# Mutating a nanobody against a spore coat protein

The surface that this nanobody covered, on a spore coat protein from a Syntrophomonadaceae bacterium, was mostly helical. Leucines, methionines and a phenylalanine lay among charged and polar side chains, with the target's N-terminal loop alongside. All structures were modelled, and all outcomes came from computed interface scores rather than experiments.

Target sequence: MKKLTPAEMLQLRELIQMEANALAMARVTHHVIQDPEFKSLSDAGIKAMENRVREMQMFINDHDLIPRGVQ

Starting nanobody: QVQLVESGGGVVQTGDSLMLSCTVSGHTASIYLMGWFRQTPRKQREFVAAIVRATGAAIYGNSVKGRFTVSRDNAKNMVYLRMNSLKPEDTAVYFCAVAPRFSLEVFREEGYNYWGQGTQVTVSS

This is the structural model for those sequences.
């Protein structure tokens, strides 16, 4: 199994940050939506983004724990 | 359930630029990441670049960072690879690939589920 290089880890952190920024903007936009159909679609999109960001963070945390091993 | 067709390959000279295109069809809404790999004979596919379909965030292999740019047009279901300052070392078959979800394998071929048939790029001296 190939470990991530420092450059790859940096790019991954940037990718996660862009996802988090997009989520923050979606939450702000959601607050002002009044049309019930659009608000429901916005809510579903936010939940999908939240799940993805959580999954990405879990991968990073697991990678730090597992590759280091118990020494 | 997703089909990928690359185009734009050809023979160019060192220093030239070239743009590859990838047409993505089928269940495109389920795609998270769209990428490019390249392969020379008897080697594993090397990661070149990838882009997040929804956000446009991009990642690059070390050997091409600064020279290549990946982009996409979601309305046309297209992924592009602009290759500048081409070198003979860039000679390879270039493959388009997509992944439905994120994983730590996104810098490797194992992170991608659907593949095109490839397009040849040859950079002569």
């Amino acid at each position: 199994m190939k470990k991530l290089t420092p450059a790859e880890m940096l790019q991954l952190r940037e990718l996660i940050q862009m996802e988090a920024n997009a989520l923050a903007m979606a939450r702000v936009t959601h607050h002002v939506i009044q049309d019930p159909e659009f608000k429901s679609l916005s809510d579903a999109g936010i939940k999908a983004m939240e799940n993805r960001v959580r999954e990405m963070q879990m991968f990073i945390n697991d990678h730090d724990l597992i590759p280091r091993g118990v020494q | 359930q997703v089909q990928l067709v690359e185009s734009g390959g050809g023979v160019v000279q060192t220093g030239d630029s070239l743009m590859l295109s990838c047409t993505v069809s089928g269940h495109t809404a389920s795609i998270y990441l769209m990428g490019w790999f390249r392969q020379t004979p008897r080697k594993q596919r090397e990661f070149v670049a990838a882009i997040v379909r929804a956000t446009g965030a991009a990642i690059y292999g070390n050997s091409v960072k600064g020279r290549f740019t990946v982009s996409r047009d979601n309305a046309k279901n297209m992924v592009y690879l602009r290759m500048n300052s081409l070198k003979p070392e860039d000679t390879a078959v270039y493959f388009c690939a997509v992944a439905p979800r994120f994983s730590l394998e996104v810098f490797r071929e194992e992170g991608y589920n659907y593949w095109g048939q490839g397009t040849q790029v040859t950079v002569s001296s």

Residues are numbered sequentially along each chain, not by an antibody scheme. At the start, the binder's CDR1 loop met target Glu19 and Arg52, CDR2 lay along target Gln11, Leu15 and Met18, and CDR3 covered target Glu8, Gln11, Leu12, Met56, Phe59 and His63. In each round a script mutated the best design so far, called the template.

Round 1. Binder Val52, which rested on target Leu15, was mutated to Thr, and Leu104, which lay against target Phe59 and His63, to Gly. The variant scored above the starting design and became the template. Thr52 only grazed target Leu15, and Gly104 target Leu4 and Phe59. Binder Ile59 gained contact with target Leu15, while binder Tyr32 lost its hydrogen bond to target Glu19. These contacts did not readily explain the gain.

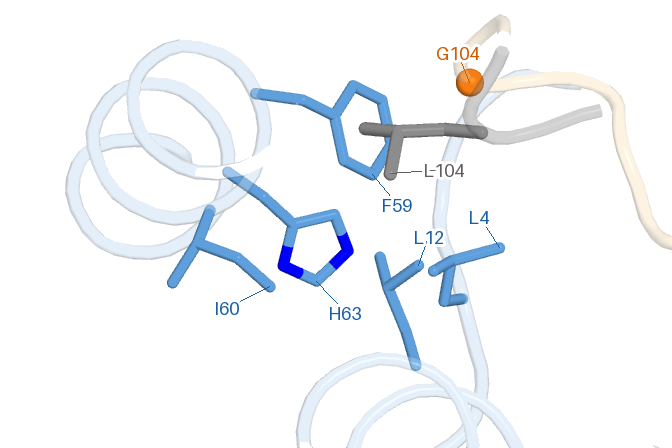
Binder Leu104 to Gly, with the old side chain gray, the new residue orange, and target Leu4, Leu12, Phe59, Ile60 and His63 blue. The close-ups each come from a single predicted structure, whose polar contacts are dashed; the text counts only contacts that most of the models share.

Round 2. The binder mutations were Tyr32 to Glu and Phe102 to Leu. The tyrosine had touched target Arg52, and the phenylalanine target Leu12, Arg52, Met56 and Phe59. Predicted binding was weaker. Glu32 formed a salt bridge with target Arg52, but Leu102 no longer reached target Leu12 or Phe59. The lost hydrophobic coverage may have outweighed the new charge pair.

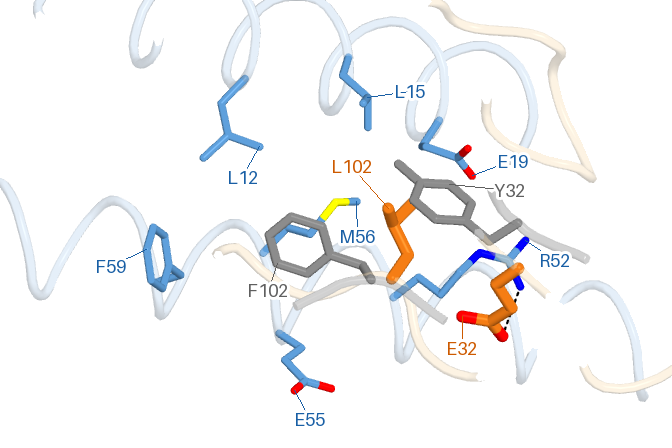
Binder Phe102 to Leu and Tyr32 to Glu, with target Leu12, Arg52, Met56 and Phe59.

Round 3. Binder Tyr32, still against target Arg52, was changed to His. This design scored below the template. Histidine kept that contact, but binder Phe102 lost its own with the same arginine. The larger tyrosine ring perhaps filled this corner better.

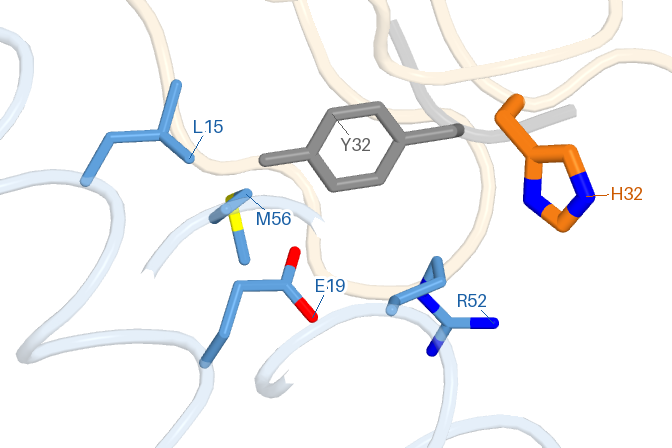
Binder Tyr32 to His, near target Leu15, Glu19, Arg52 and Met56.

Round 4. Binder Gly104 to Ile was paired with Phe107 to Asn. The glycine had skimmed target Leu4 and Phe59, and the ring had pressed against target Glu8 and Gln11. The pair was predicted to destabilize the complex greatly. The nanobody could not be placed reliably, so its new contacts were unknown. Losing the broad aromatic face was a plausible cause, although isoleucine could have contributed.

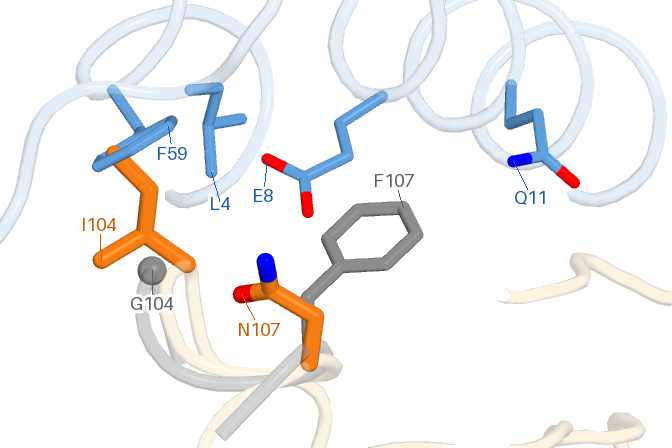
Binder Gly104 to Ile and Phe107 to Asn, laid onto the template's pose beside target Leu4, Glu8, Gln11 and Phe59.

Round 5. Binder Thr55, in faint contact with target Met18 and Ala22, went to Ser, and Ala58, just reaching target Gln11, went to Thr. Predicted binding was stronger, and both mutations were carried forward. Ser55 settled against target Met18 and Glu19, hydrogen bonding to the glutamate through backbone and side chain. Binder Thr52 now bonded to it too, while Thr58 remained peripheral. The smaller serine probably let CDR2 gather its donors around the carboxylate, though neither mutation was tested alone.

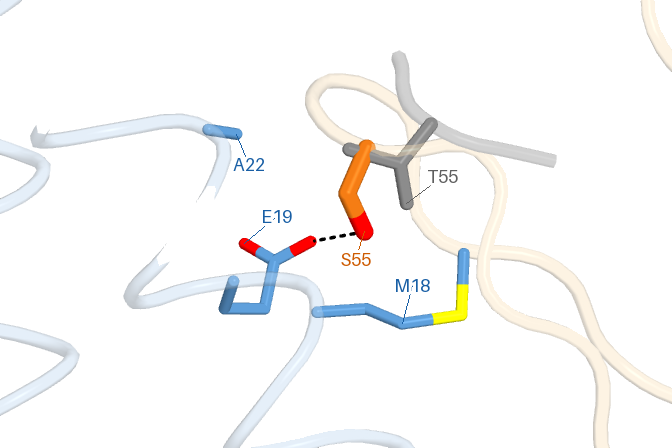
Binder Thr55 to Ser, beside target Met18, Glu19 and Ala22.

Round 6. Binder Arg101, which formed a salt bridge with target Glu55, was mutated to Ser, and Glu105, which leaned on target Met1, to Gly. The result scored far below the template. No dependable arrangement of the complex emerged. Removing the charge pair or loosening CDR3 with another glycine could each have been responsible.

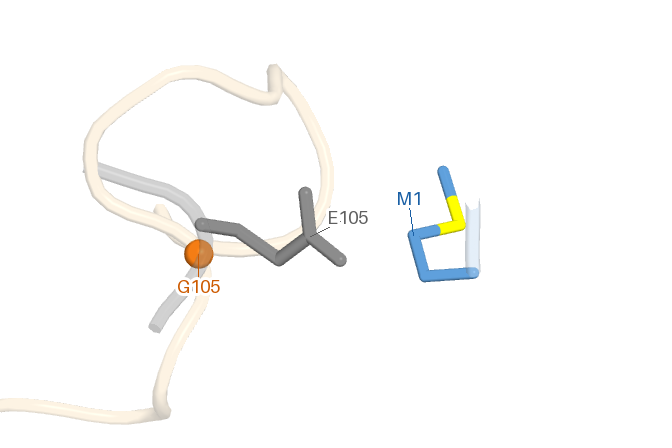
Binder Glu105 to Gly, with target Met1.

Round 7. Binder Phe107 to Asn was tried alone, at a point when the ring touched target Leu4, Glu8 and Gln11. It was predicted to be very harmful. As in round 4, the binder's position became uncertain, and this time a single mutation sufficed. A short polar amide presumably could not cover the leucine and the aliphatic stems of its polar neighbours.

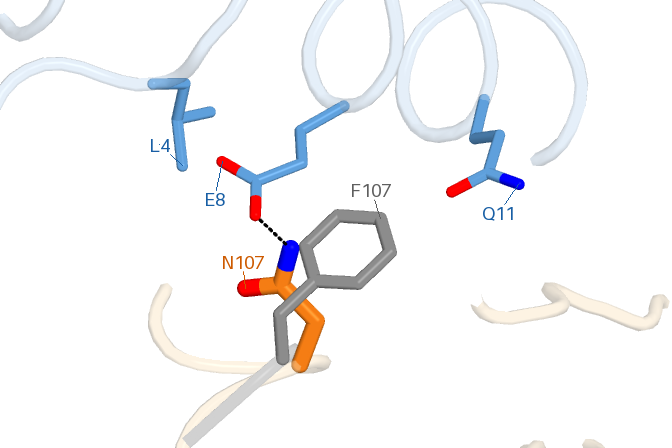
Binder Phe107 to Asn, among target Leu4, Glu8 and Gln11.

Round 8. Binder Gly56, which only brushed target Met18, was changed to Leu. Predicted binding became much weaker. The leucine found no lasting partner, and binder Ser55 lost its backbone hydrogen bond to target Glu19. Glycine allows backbone angles that other residues resist, so it may have been shaping the CDR2 turn.

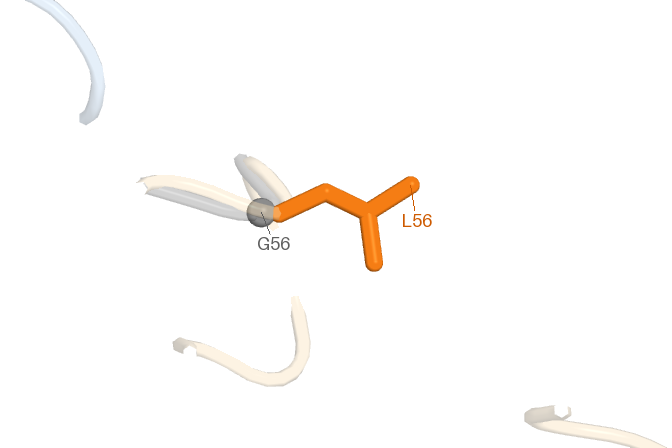
Binder Gly56 to Leu, with no target residue close enough to be drawn.

Round 9. Binder Pro100, which had no consistent contact with the target, was mutated to Leu. The mutation was predicted to be helpful and joined the template. Leu100 made only glancing contact with target Arg52, too little to explain the result. Replacing the rigid proline might have eased the conformation of CDR3.

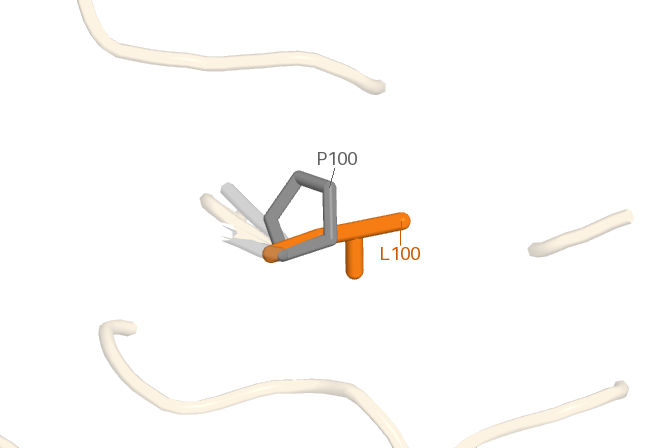
Binder Pro100 to Leu, with no target residue near enough to appear.

Round 10. Binder Ser55 to Pro came with Ile59 to Leu. The serine had touched target Met18 and bonded to target Glu19, and the isoleucine had spanned target Gln11 and Leu15. The variant scored below the template. Pro55 lay against target Met18 and Ala22, neither it nor binder Thr52 bonded to the glutamate, and Leu59 lost target Leu15. Proline's lack of a hydroxyl and a backbone NH probably accounted for part of the decline.

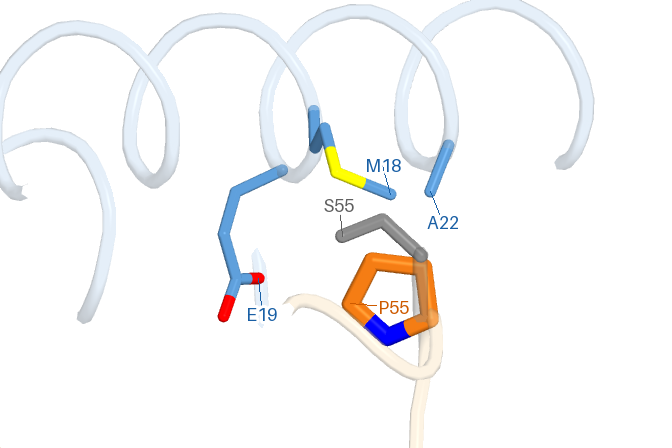
Binder Ser55 to Pro, next to target Met18, Glu19 and Ala22.

Round 11. Binder Tyr32 and Thr52 were each mutated to Val. The tyrosine had rested on target Arg52 and Met56, while the threonine had touched target Leu15 and hydrogen bonded to target Glu19. Together they were predicted to be severely harmful. The modelling gave no trustworthy placement. Valine had occupied position 52 at the start, so either the hydroxyl had since become important or losing the tyrosine ring was costly, and possibly both.

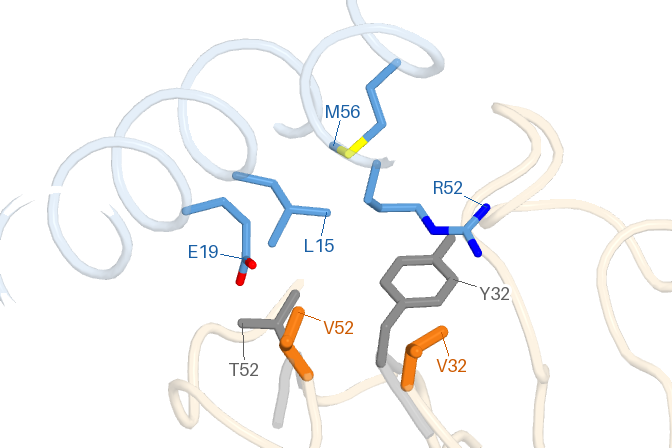
Binder Thr52 to Val and Tyr32 to Val, with target Leu15, Glu19, Arg52 and Met56.

Round 12. Binder Thr52, set against target Leu15 and Glu19, went to Ala, and Phe107, against target Leu4, Glu8 and Gln11, went to Tyr. The combination was predicted to destabilize the complex. Tyr107 hydrogen bonded to target Gln11 and the backbone of target Glu8, but Ala52 scarcely reached target Glu19, and binder Phe102 lost target Leu12. The new bonds apparently did not repay those losses, and the effect of tyrosine alone remained unknown.

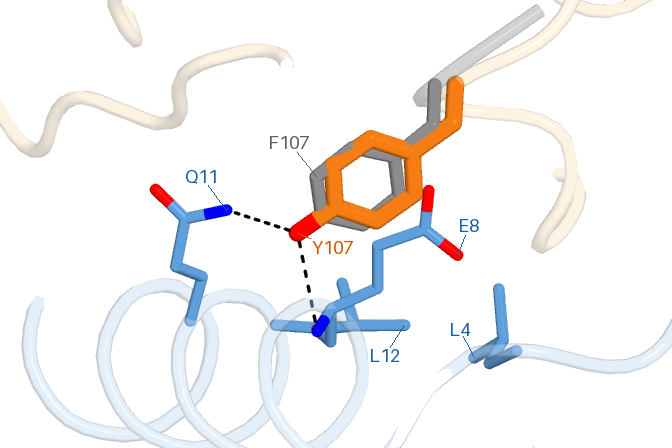
Binder Phe107 to Tyr, among target Leu4, Glu8, Gln11 and Leu12.

Round 13. Binder Ser55, the neighbour of target Met18 and Glu19, was changed to Asn. Predicted binding was far weaker. Asn55 bonded to target Glu19 and the backbone of target Met18, but its own backbone bond was gone, and binder Thr52 lost its hold on target Leu15 and Glu19. The larger side chain likely displaced the loop despite offering suitable chemistry.

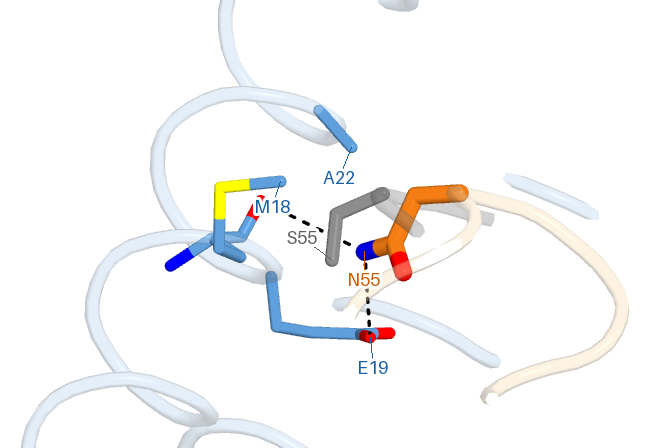
Binder Ser55 to Asn, beside target Met18, Glu19 and Ala22.

Round 14. Binder Thr52 to Gln was combined with Arg108 to Glu. The threonine had engaged target Leu15 and Glu19, and the arginine had sat against the like charge of target Lys2. This design scored far below the template. Glu108 made a salt bridge with that lysine and Gln52 kept the threonine's partners, yet binder Ser55 came away from target Glu19. The longer glutamine may have crowded out the serine, costing more than the charge reversal could return.

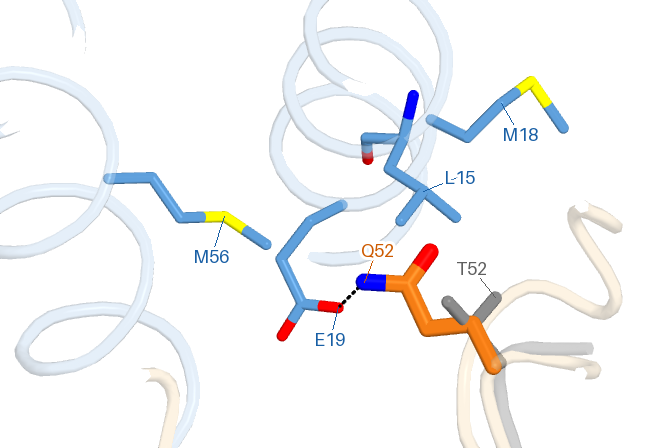
Binder Thr52 to Gln, with target Leu15, Met18, Glu19 and Met56.

Round 15. Binder Leu33, lightly touching target Leu15, was mutated to Ile, and Ser55, in contact with target Met18 and Glu19, to Val. The pair was predicted to be harmful. Ile33 had no persistent contact, and Val55 sat against target Met18 and Ala22, as proline had. Binder Tyr32 gained a hydrogen bond to target Glu19, but those from binder positions 52 and 55 disappeared. Valine, branched and without a hydroxyl, seemed poorly suited to the carboxylate.

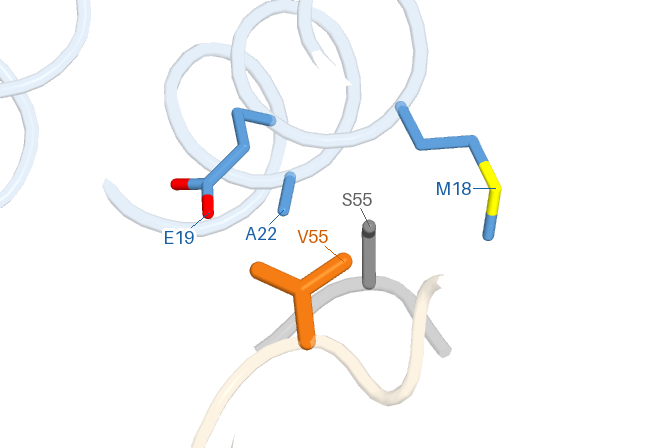
Binder Ser55 to Val, near target Met18, Glu19 and Ala22.

Round 16. Binder Glu105, by then only grazing target Met1 and Lys2, was changed to Trp. The mutation was predicted to destabilize the complex markedly. Tryptophan spread over target Lys2, Lys3, Leu4, Phe59 and His63, but binder Thr52 lost its packing against target Leu15 and Glu19, and binder Ser55 against target Met18. The bulky ring may have tilted the nanobody, adding CDR3 contact at the expense of CDR2.

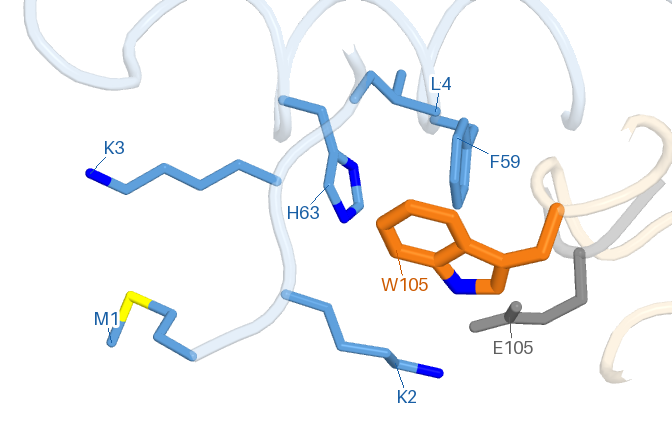
Binder Glu105 to Trp, with target Met1, Lys2, Lys3, Leu4, Phe59 and His63.

Round 17. Binder Thr52, nestled against target Leu15 and bonded to target Glu19, was mutated to Tyr. Predicted binding was much weaker. No reliable model of the complex resulted. Tyrosine kept a hydroxyl, but on a ring that was probably too large for the space.

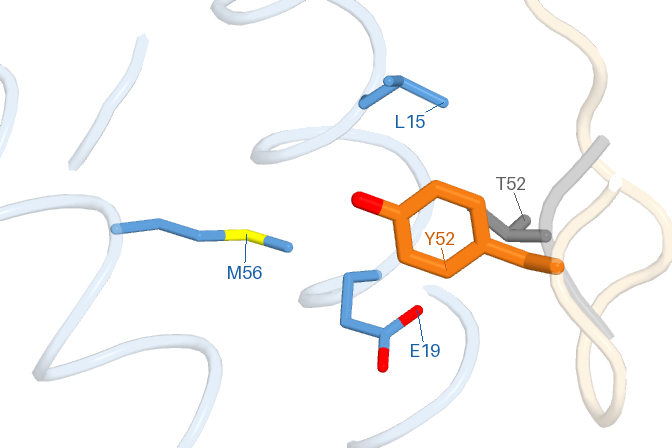
Binder Thr52 to Tyr, beside target Leu15, Glu19 and Met56.

The best design was the template from round 9, carrying Val52 to Thr, Thr55 to Ser, Ala58 to Thr, Pro100 to Leu and Leu104 to Gly. It scored far above the start, and its interface was predicted with confidence.

Final nanobody: QVQLVESGGGVVQTGDSLMLSCTVSGHTASIYLMGWFRQTPRKQREFVAAITRASGATIYGNSVKGRFTVSRDNAKNMVYLRMNSLKPEDTAVYFCAVALRFSGEVFREEGYNYWGQGTQVTVSS

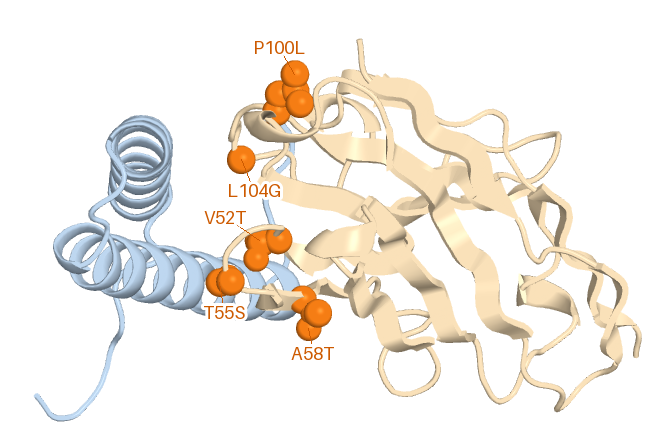
The whole final complex, with the target pale blue, the binder pale orange and side chains that differ from the start as orange spheres.

Against this target, the predictions favored small hydrogen bond donors around target Glu19, supplied by binder Thr52 and Ser55, with Gly56 beside them in the turn. Binder Ala57 and Ile59 provided nonpolar cover along target Gln11, Leu15 and Met18, and the backbone of binder Tyr60 bonded to the glutamine. Aromatic rings carried much of the rest: binder Tyr32 on target Arg52 and Met56, binder Phe102 on target Leu12, Glu55, Met56 and Phe59, and binder Phe107 on target Leu4, Glu8 and Gln11. Leucine was preferred to proline at binder position 100.

The predictions disfavored larger side chains at binder positions 52, 55 and 56, tryptophan at 105, histidine at 32 and asparagine at 107. Variants that gained salt bridges or extra contact while disturbing the CDR2 fit or the aromatic packing scored lower, so a new interaction was best judged together with what it displaced.